# Mutating a nanobody against a Parachlamydiaceae SET domain protein

A phenylalanine on one of the target's helices sits among other aromatic and aliphatic side chains, where the starting nanobody's CDR3 lands. The target is a SET domain protein from Parachlamydiaceae. All structures and binding effects here are computed, not measured, and may be mistaken.

Target sequence: MLLVRTVVKPSTIAGMGIFADEDIKKGQAIWRYSPDTCQLITQKQFHAFVNSFHKTEQLIIQYYLTYGYYVAAADGVLILLDNARFFNHSNEPNSGGCPEASGSLGDQCSVALRDIKKGEELTESYQTYDSSVWLESLCQRYGIHHTHD

Starting nanobody: DVQLVESGGGLVQPGGSLRLSCAYSGSIFSIVAMDWYRQAPGKERELVAGIISLGPNYADSTNYADSVKGRFTISRDSAKNTVYLQMNSLKPEDTAVYYCNALSVRNLVPDRYWGQGTQVTVSS

The two are predicted to dock like this:
Amino acid sequence: MLLVRTVVKPSTIAGMGIFADEDIKKGQAIWRYSPDTCQLITQKQFHAFVNSFHKTEQLIIQYYLTYGYYVAAADGVLILLDNARFFNHSNEPNSGGCPEASGSLGDQCSVALRDIKKGEELTESYQTYDSSVWLESLCQRYGIHHTHD
Amino acid sequence: DVQLVESGGGLVQPGGSLRLSCAYSGSIFSIVAMDWYRQAPGKERELVAGIISLGPNYADSTNYADSVKGRFTISRDSAKNTVYLQMNSLKPEDTAVYYCNALSVRNLVPDRYWGQGTQVTVSS
């Protein structure tokens, strides 16, 4: 769940991005896990989802594989359902994981890594997926590559 | 729920043109694809054309049955909540009831919704 005012608009990084619509102080929470805005999907649920699409709808599968985050503690994929899904990658992000996070799903959060002005694009550093044999196999099957340099 | 209303069907001569419209309403923000299907008497319903729209970061992706490629064009007007099927160079074999279909994905649960259909008849 987004905890600050934001706007979605064209990005200079990639496609659409999410932008601060207020000043944000370093350490201020920007996003936090909520079951109302996030869905945790098990391997069985993801395979059933994939098998429900027509051959011409493979792009939809690729979309969800691209924007899913593997959560090793739950052996599942986290899908963001709100505008937080528009966070773009940066090698020098202004948003990152909460220092107090314990690794459990309920503690997942993002905080401002520095002061952020209204109008700045909010960015994170995308992580390489943890070792998940079932998710990696699906990504290879549908041509999705989750590495970064 | 999603509601779909087709219009624009009718009788047309071979080589003629028609434009079908599908107005969609209700829970429309979870719609990721809109399709046109057709069903001729005594035949199975078949996909004619589809359009996939995943969001503002993605261009729309279209697909067509081989039998209509180059003659039919699917398009979407998001401001009017309407999908169109422009049908050119119509043939007697295009005679069918044409159905609009919407694919909605909510919480990774896909649901498909159907309109009531509109008749297209191509006859000399």
């Amino acid at each position: 769940m987004l905890l600050v005012r934001t706007v979605v608009k064209p990005s200079t990084i990639a496609g659409m991005g999410i932008f601060a619509d207020e000043d944000i102080k370093k350490g201020q929470a920007i996003w936090r896990y909520s079951p109302d805005t996030c869905q945790l999907i098990t391997q069985k649920q993801f395979h059933a989802f994939v098998n429900s699409f027509h051959k011409t709808e493979q792009l939809i599968i690729q979309y969800y594989l691209t924007y899913g985050y593997y959560v090793a503690a739950a052996d599942g994929v986290l899908i963001l359902l709100d505008n937080a899904r528009f966070f773009n990658h940066s090698n020098e992000p202004n948003s990152g994981g909460c220092p107090e996070a314990s690794g459990s799903l309920g503690d997942q959060c993002s905080v401002a890594l520095r002061d952020i002005k209204k109008g700045e694009e909010l960015t994170e550093s995308y992580q390489t997926y943890d070792s998940s044999v079932w998710l990696e196999s699906l990504c290879q099957r549908y041509g999705i590559h989750h590495t970064h340099d | 729920d999603v509601q779909l209303v087709e219009s624009g069907g009718g009788l047309v001569q071979p080589g003629g043109s028609l434009r079908l419209s599908c107005a969609y309403s209700g829970s429309i923000f979870s719609i990721v694809a809109m399709d046109w299907y057709r069903q001729a008497p005594g035949k199975e319903r078949e996909l004619v054309a589809g359009i996939i729209s995943l969001g503002p970061n993605y261009a729309d992706s279209t697909n067509y049955a081989d039998s209509v490629k180059g003659r039919f064009t699917i398009s979407r007007d998001s401001a009017k909540n309407t999908v169109y099927l422009q049908m050119n160079s119509l043939k007697p074999e295009d005679t069918a009831v044409y159905y609009c279909n919407a694919l909605s994905v909510r919480n990774l649960v896909p649901d498909r919704y159907w309109g009531q259909g509109t008749q297209v008849t191509v006859s000399s």

Numbering runs sequentially along each chain, without an antibody scheme. That phenylalanine is the target's F49. The binder's CDR3 covers it and nearby F53, while CDR2 lies against the target's L59, I60, Y63 and Y67. The starting nanobody is the initial running best.

## Y58R, L103Y and R112Y

With Y58R, L103Y and R112Y in place, the binder is predicted to underperform the running best. In CDR2, Y58 lies against the target's Y63 and hydrogen bonds to Y67. In CDR3, L103 touches the target's F53, and R112 forms a salt bridge with E57. The variant cannot be placed reliably, so losing that salt bridge is only one possible cause.

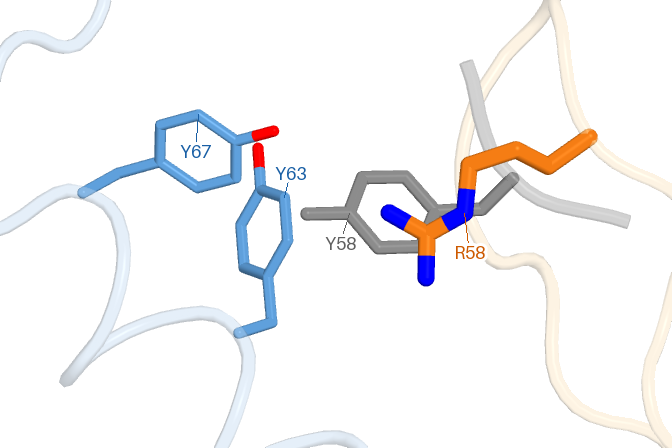
Y58R is overlaid on the earlier pose near Y63 and Y67, with the old side chain gray, the new one orange and target residues blue. Here and below, any dashes link polar atoms that lie close in one sampled model; only those that persist from model to model count as bonds in the text.

## N107Y

After N107Y, the modelled interaction is essentially undisturbed. This CDR3 residue rests against the target's Q39 and hydrogen bonds to it through its own backbone. Tyrosine keeps both contacts but gains no steady partner, and asparagine stays.

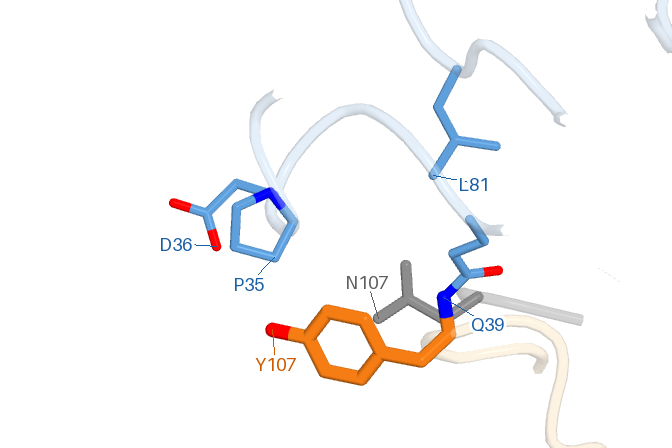
N107Y is shown with the target's P35, D36, Q39 and L81.

## N107G

If the binder is given N107G, it will likely bind the target no differently. Glycine loses the side-chain contact with the target's Q39 but keeps the backbone hydrogen bond, suggesting that the asparagine side chain contributes little. The mutation is not kept.

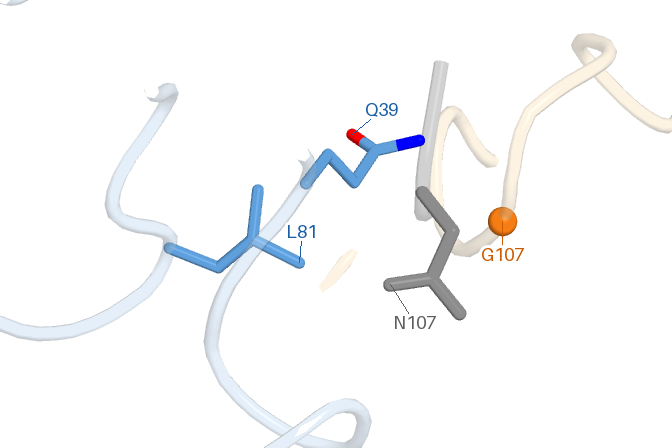
N107G is shown beside the target's Q39 and L81.

## V32I, L54Q and Y58L

With V32I, L54Q and Y58L, interaction with the target is predicted to be disfavoured. V32 in CDR1 touches the target's I60, L54 in CDR2 nestles among L59, I60 and Y63, and Y58 bonds to Y67. A polar glutamine may suit that oily surface poorly, but without a dependable pose the mutations cannot be separated.

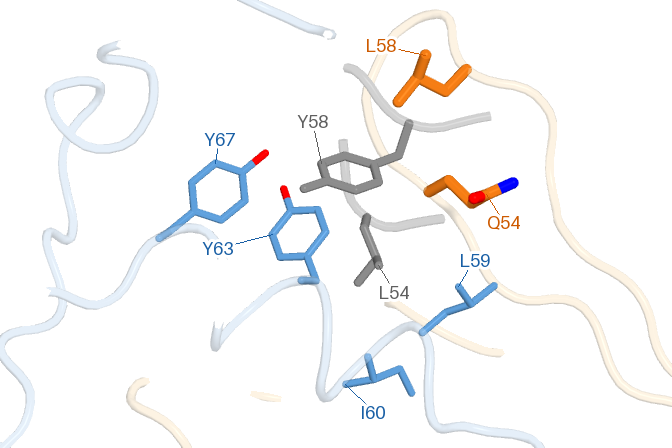
L54Q and Y58L are shown with the target's L59, I60, Y63 and Y67.

## L108Q

The modelled interface after L108Q is plausibly less stable. In CDR3, L108 fills a hydrophobic patch made by the target's I41, F49, Y64 and I79. No convincing complex emerges with glutamine. As this is the only mutation, the CDR3 loop in its present form probably depends on the leucine's nonpolar contacts.

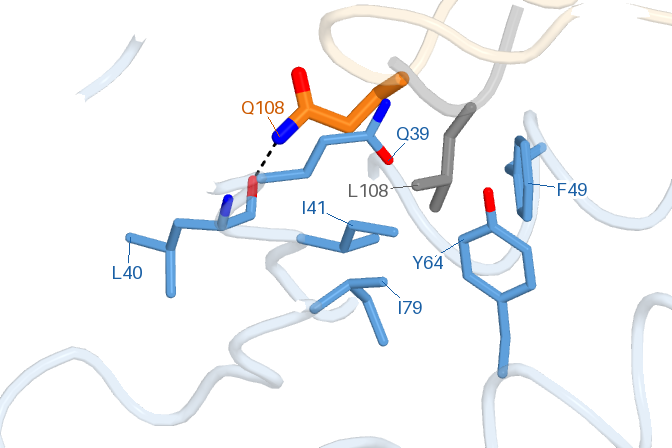
L108Q is shown among the target's Q39, I41, F49, Y64 and I79.

## Y58L

The binder bearing Y58L is expected to stick about as well as the running best. Leucine gives up the hydrogen bond to the target's Y67, keeps touching Y63 and reaches F86. Tyrosine stays, but its hydroxyl looks dispensable, which shifts suspicion in the earlier triple mutant toward V32I, L54Q or the combination.

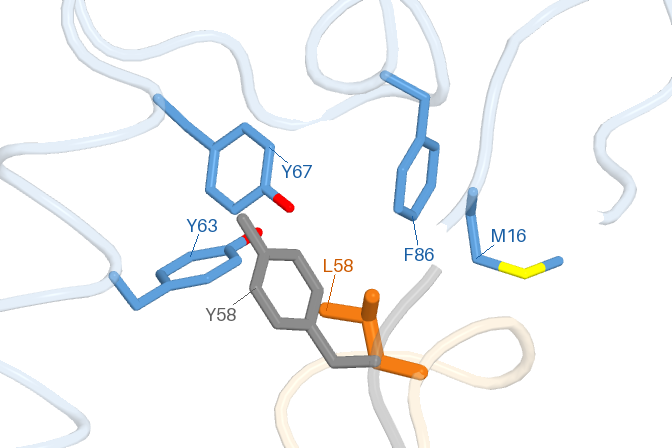
Y58L is shown near the target's M16, Y63, Y67 and F86, with the old binder overlaid on the new pose.

## P56K, L108G and R112K

With P56K, L108G and R112K in place, the binder falls behind the running best in the prediction, and its placement is uncertain. P56 in CDR2 has no steady target contact, and lysine preserves the charge that R112 offers the target's E57. Glycine removes the whole side chain from the F49 patch, making L108G the likeliest culprit, though it is not tested alone.

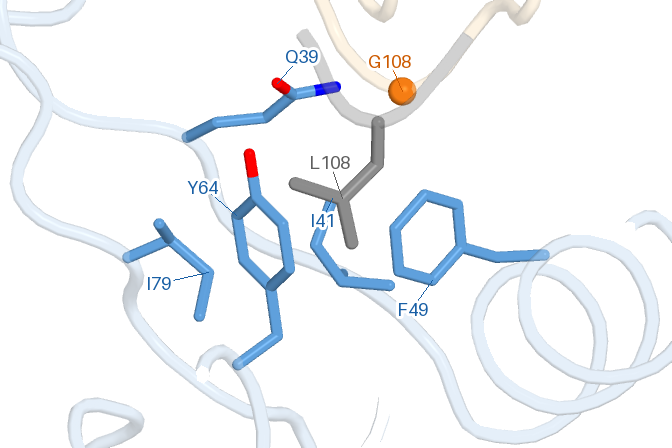
L108G is overlaid on the earlier pose among the target's Q39, I41, F49, Y64 and I79.

## P110S

P110S leaves the computed interaction much as it was. In CDR3, P110 leans on the target's F49 and F53. Serine keeps F53, loses F49 and hydrogen bonds to S52, apparently an even trade of nonpolar contact for polar. Proline stays.

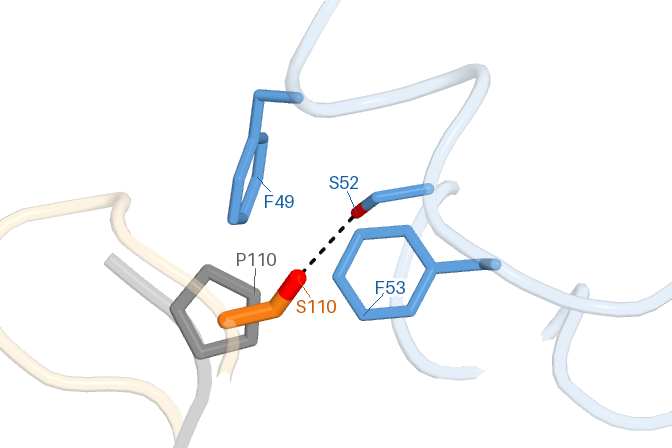
P110S is shown with the target's F49, S52 and F53.

## P56N

Given P56N, the binder will likely bind no differently. Neither proline nor asparagine makes lasting contact with the target from this CDR2 position, which fits the neutral result. The running best is unchanged.

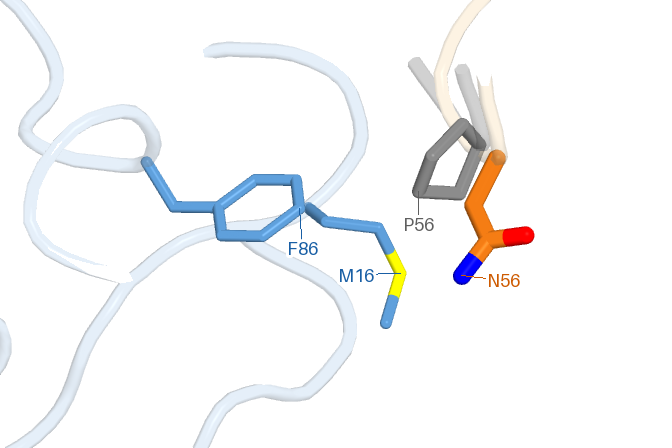
P56N is shown with the target's M16 and F86.

## P56V, Y58L and P110N

Under the P56V, Y58L and P110N variant, the interaction is expected to be disfavoured. The binder loses Y58's hydroxyl and both prolines, including the one against the target's F49 and F53. Each position has tolerated a single mutation, so these particular side chains or added loop flexibility may be responsible. There is no trustworthy pose to settle it.

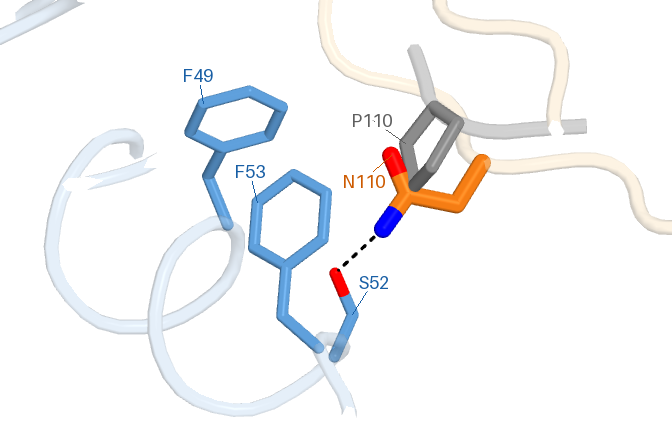
P110N is shown beside the target's F49, S52 and F53.

## P56M, L108M and P110L

After P56M, L108M and P110L, the predicted interface is plausibly less stable, with no well-defined binding position. L108 and P110 both touch the target's F49, and their replacements are still hydrophobic. Oiliness alone is evidently not enough, and shape or the loss of the prolines may matter.

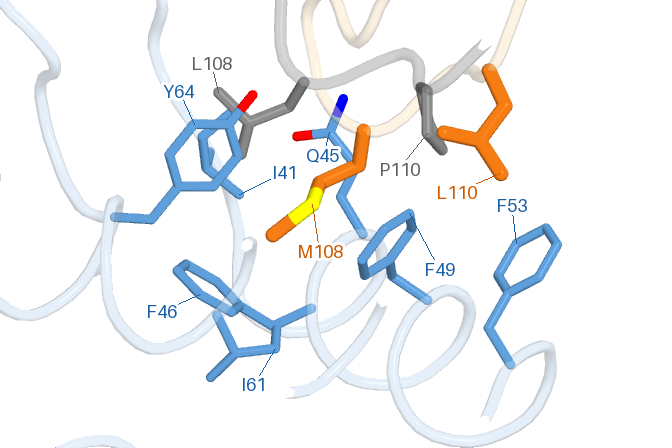
L108M and P110L are shown with target residues including I41, F49, F53 and Y64.

## N57F

The binder bearing N57F is predicted to stick better than the running best. In CDR2, N57 touches the target's G15, M16 and F86 and hydrogen bonds to the M16 backbone. Phenylalanine gives up that bond and settles against V8, M16 and F86. These nonpolar side chains presumably suit a ring better than an amide, and this variant becomes the running best.

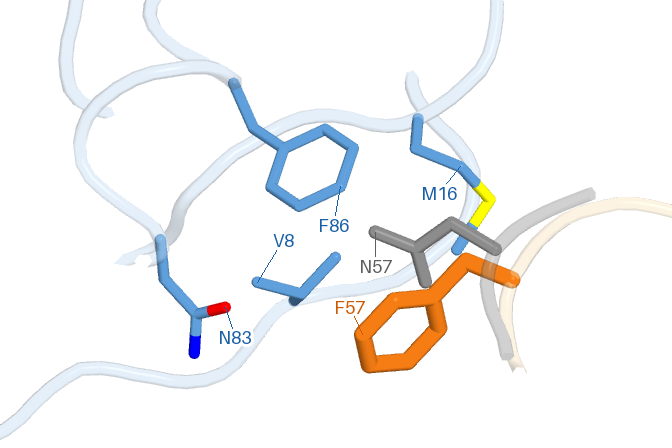
N57F is shown near the target's V8, M16, N83 and F86, with the old binder overlaid on the new pose.

## I52F, L54N and R112N

With I52F, L54N and R112N in place, the binder is predicted to underperform the running best by a wide margin. In CDR2, I52 and L54 together cover the target's L59, I60 and Y63. R112 pairs with E57 and bonds to the S52 backbone. Extra bulk, extra polarity and a lost charge could each hurt, and the pose is too uncertain to tell which does.

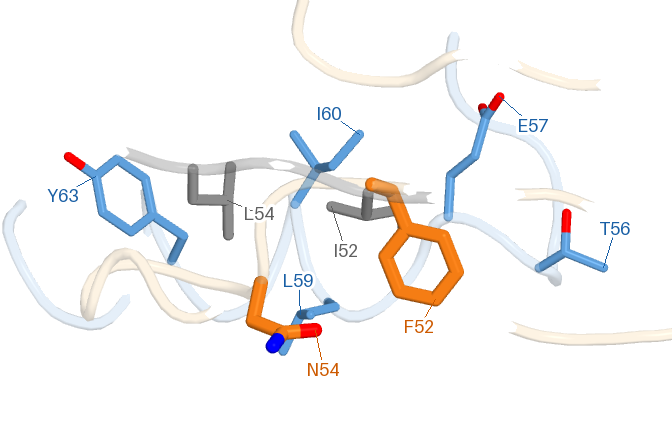
I52F and L54N are overlaid on the earlier pose near the target's T56, E57, L59, I60 and Y63.

## N107F, L108I and P110T

Due to N107F, L108I and P110T, the modelled interaction is reinforced. Position 107 loses its backbone bond to the target's Q39 and gains one to Y64, while the new ring spreads over T37, C38, Q39, I79 and L81. I108 keeps I41 and F49 and adds Q45, but leaves Q39, Y64 and I79. T110 retains the proline's contacts with F49 and F53.

The ring seems to take over some of the leucine's former ground. Since tyrosine alone at 107 was neutral, the gain may depend on the neighbours changing too. All three mutations enter the running best.

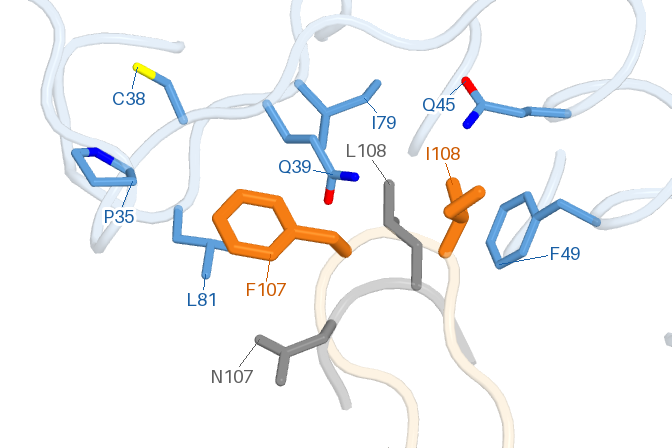
N107F and L108I are shown with target residues including C38, Q39, F49, I79 and L81.

## G55D

If the binder is given G55D, it will likely bind about the same. The CDR2 glycine has no steady contact, whereas aspartate hydrogen bonds to the target's Y63 and forms a salt bridge with R85. The cost of stripping water from the charges may offset this, as may the binder's Y58 losing contact with Y63. The running best keeps glycine.

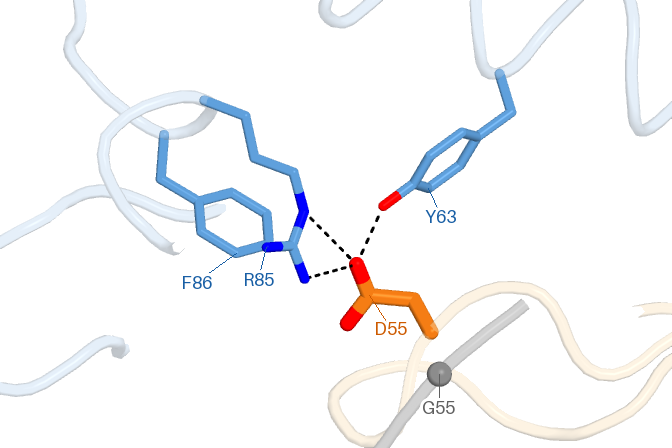
G55D is shown with the target's Y63, R85 and F86.

## L103R, V105D and I108S

With L103R, V105D and I108S, the interaction is predicted to be strongly disfavoured. Between them, the original CDR3 side chains cover the target's F53, F49, I41 and Q45. No reliable complex is found, probably because charged and polar groups replace so much of the nonpolar surface facing those aromatic rings.

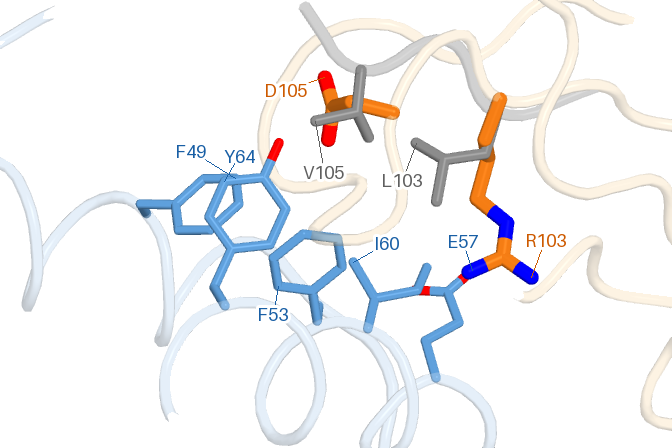
L103R and V105D are overlaid on the earlier pose near the target's F49, F53, E57, I60 and Y64.

## F29S, G55D and I108D

The modelled interface after F29S, G55D and I108D is plausibly more stable, and all three are kept. Position 29 in CDR1 has no steady target contact before or after. D55 again engages the target's Y63 and R85, while D108 still touches I41 and F49 but loses Q45.

G55D alone was neutral, so the other mutations or the combination must contribute, and the contacts do not explain how. Aspartate at 108 is surprising after L108Q. Perhaps the position relies less on a nonpolar side chain now that F107 covers the target's I79.

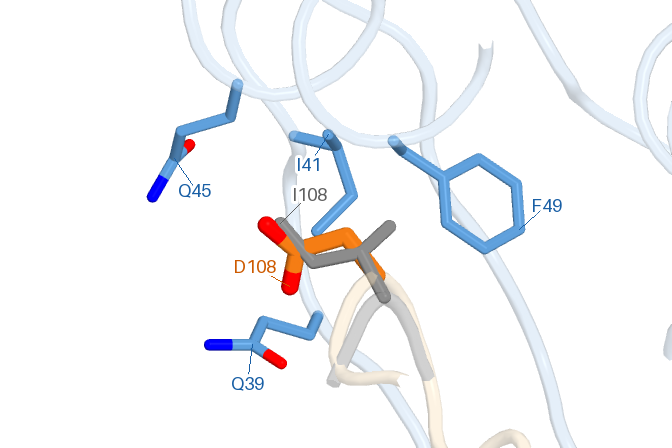
I108D is shown with the target's Q39, I41, Q45 and F49.

## What the predictions favour

The overall best carries F29S, G55D, N57F, N107F, L108D and P110T. It is predicted to bind far better than the start, with a confidently modelled interface.

Final nanobody: DVQLVESGGGLVQPGGSLRLSCAYSGSISSIVAMDWYRQAPGKERELVAGIISLDPFYADSTNYADSVKGRFTISRDSAKNTVYLQMNSLKPEDTAVYYCNALSVRFDVTDRYWGQGTQVTVSS

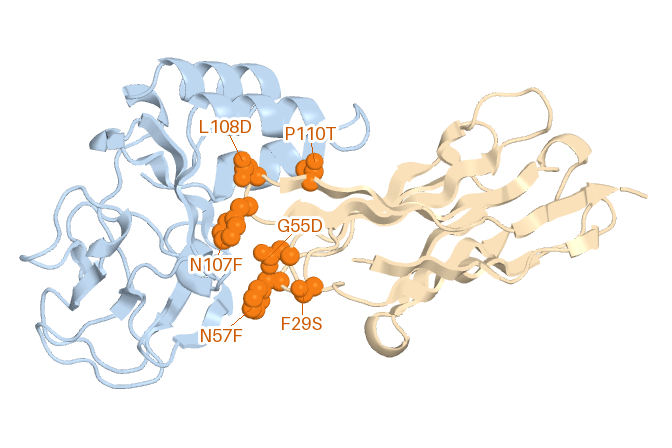
The final complex is shown with the target pale blue, the binder pale orange and side chains that differ from the start as orange spheres.

The predictions favour nonpolar cover from both CDR2 and CDR3. In CDR2, the clearest single gain is phenylalanine at 57 against the target's V8, M16 and F86. Aliphatic residues at 52 and 54 suit the target's L59, I60 and Y63, and 58 accepts tyrosine or leucine. In CDR3, the favoured arrangement has L103 and V105 over the target's F49 and F53, a small residue such as threonine at 110, and F107 against I79 and L81.

Among polar contacts, the best design keeps R112 paired with the target's E57, although that arginine is never mutated alone. D55 complements the target's R85 but brings no predicted gain by itself.

The predictions argue against making 103 and 105 charged or 54 polar, though that evidence comes from combined mutations. They also argue against removing leucine from 108 in the original CDR3. Replacements there fare well only alongside F107 and T110, so these neighbours are best designed together.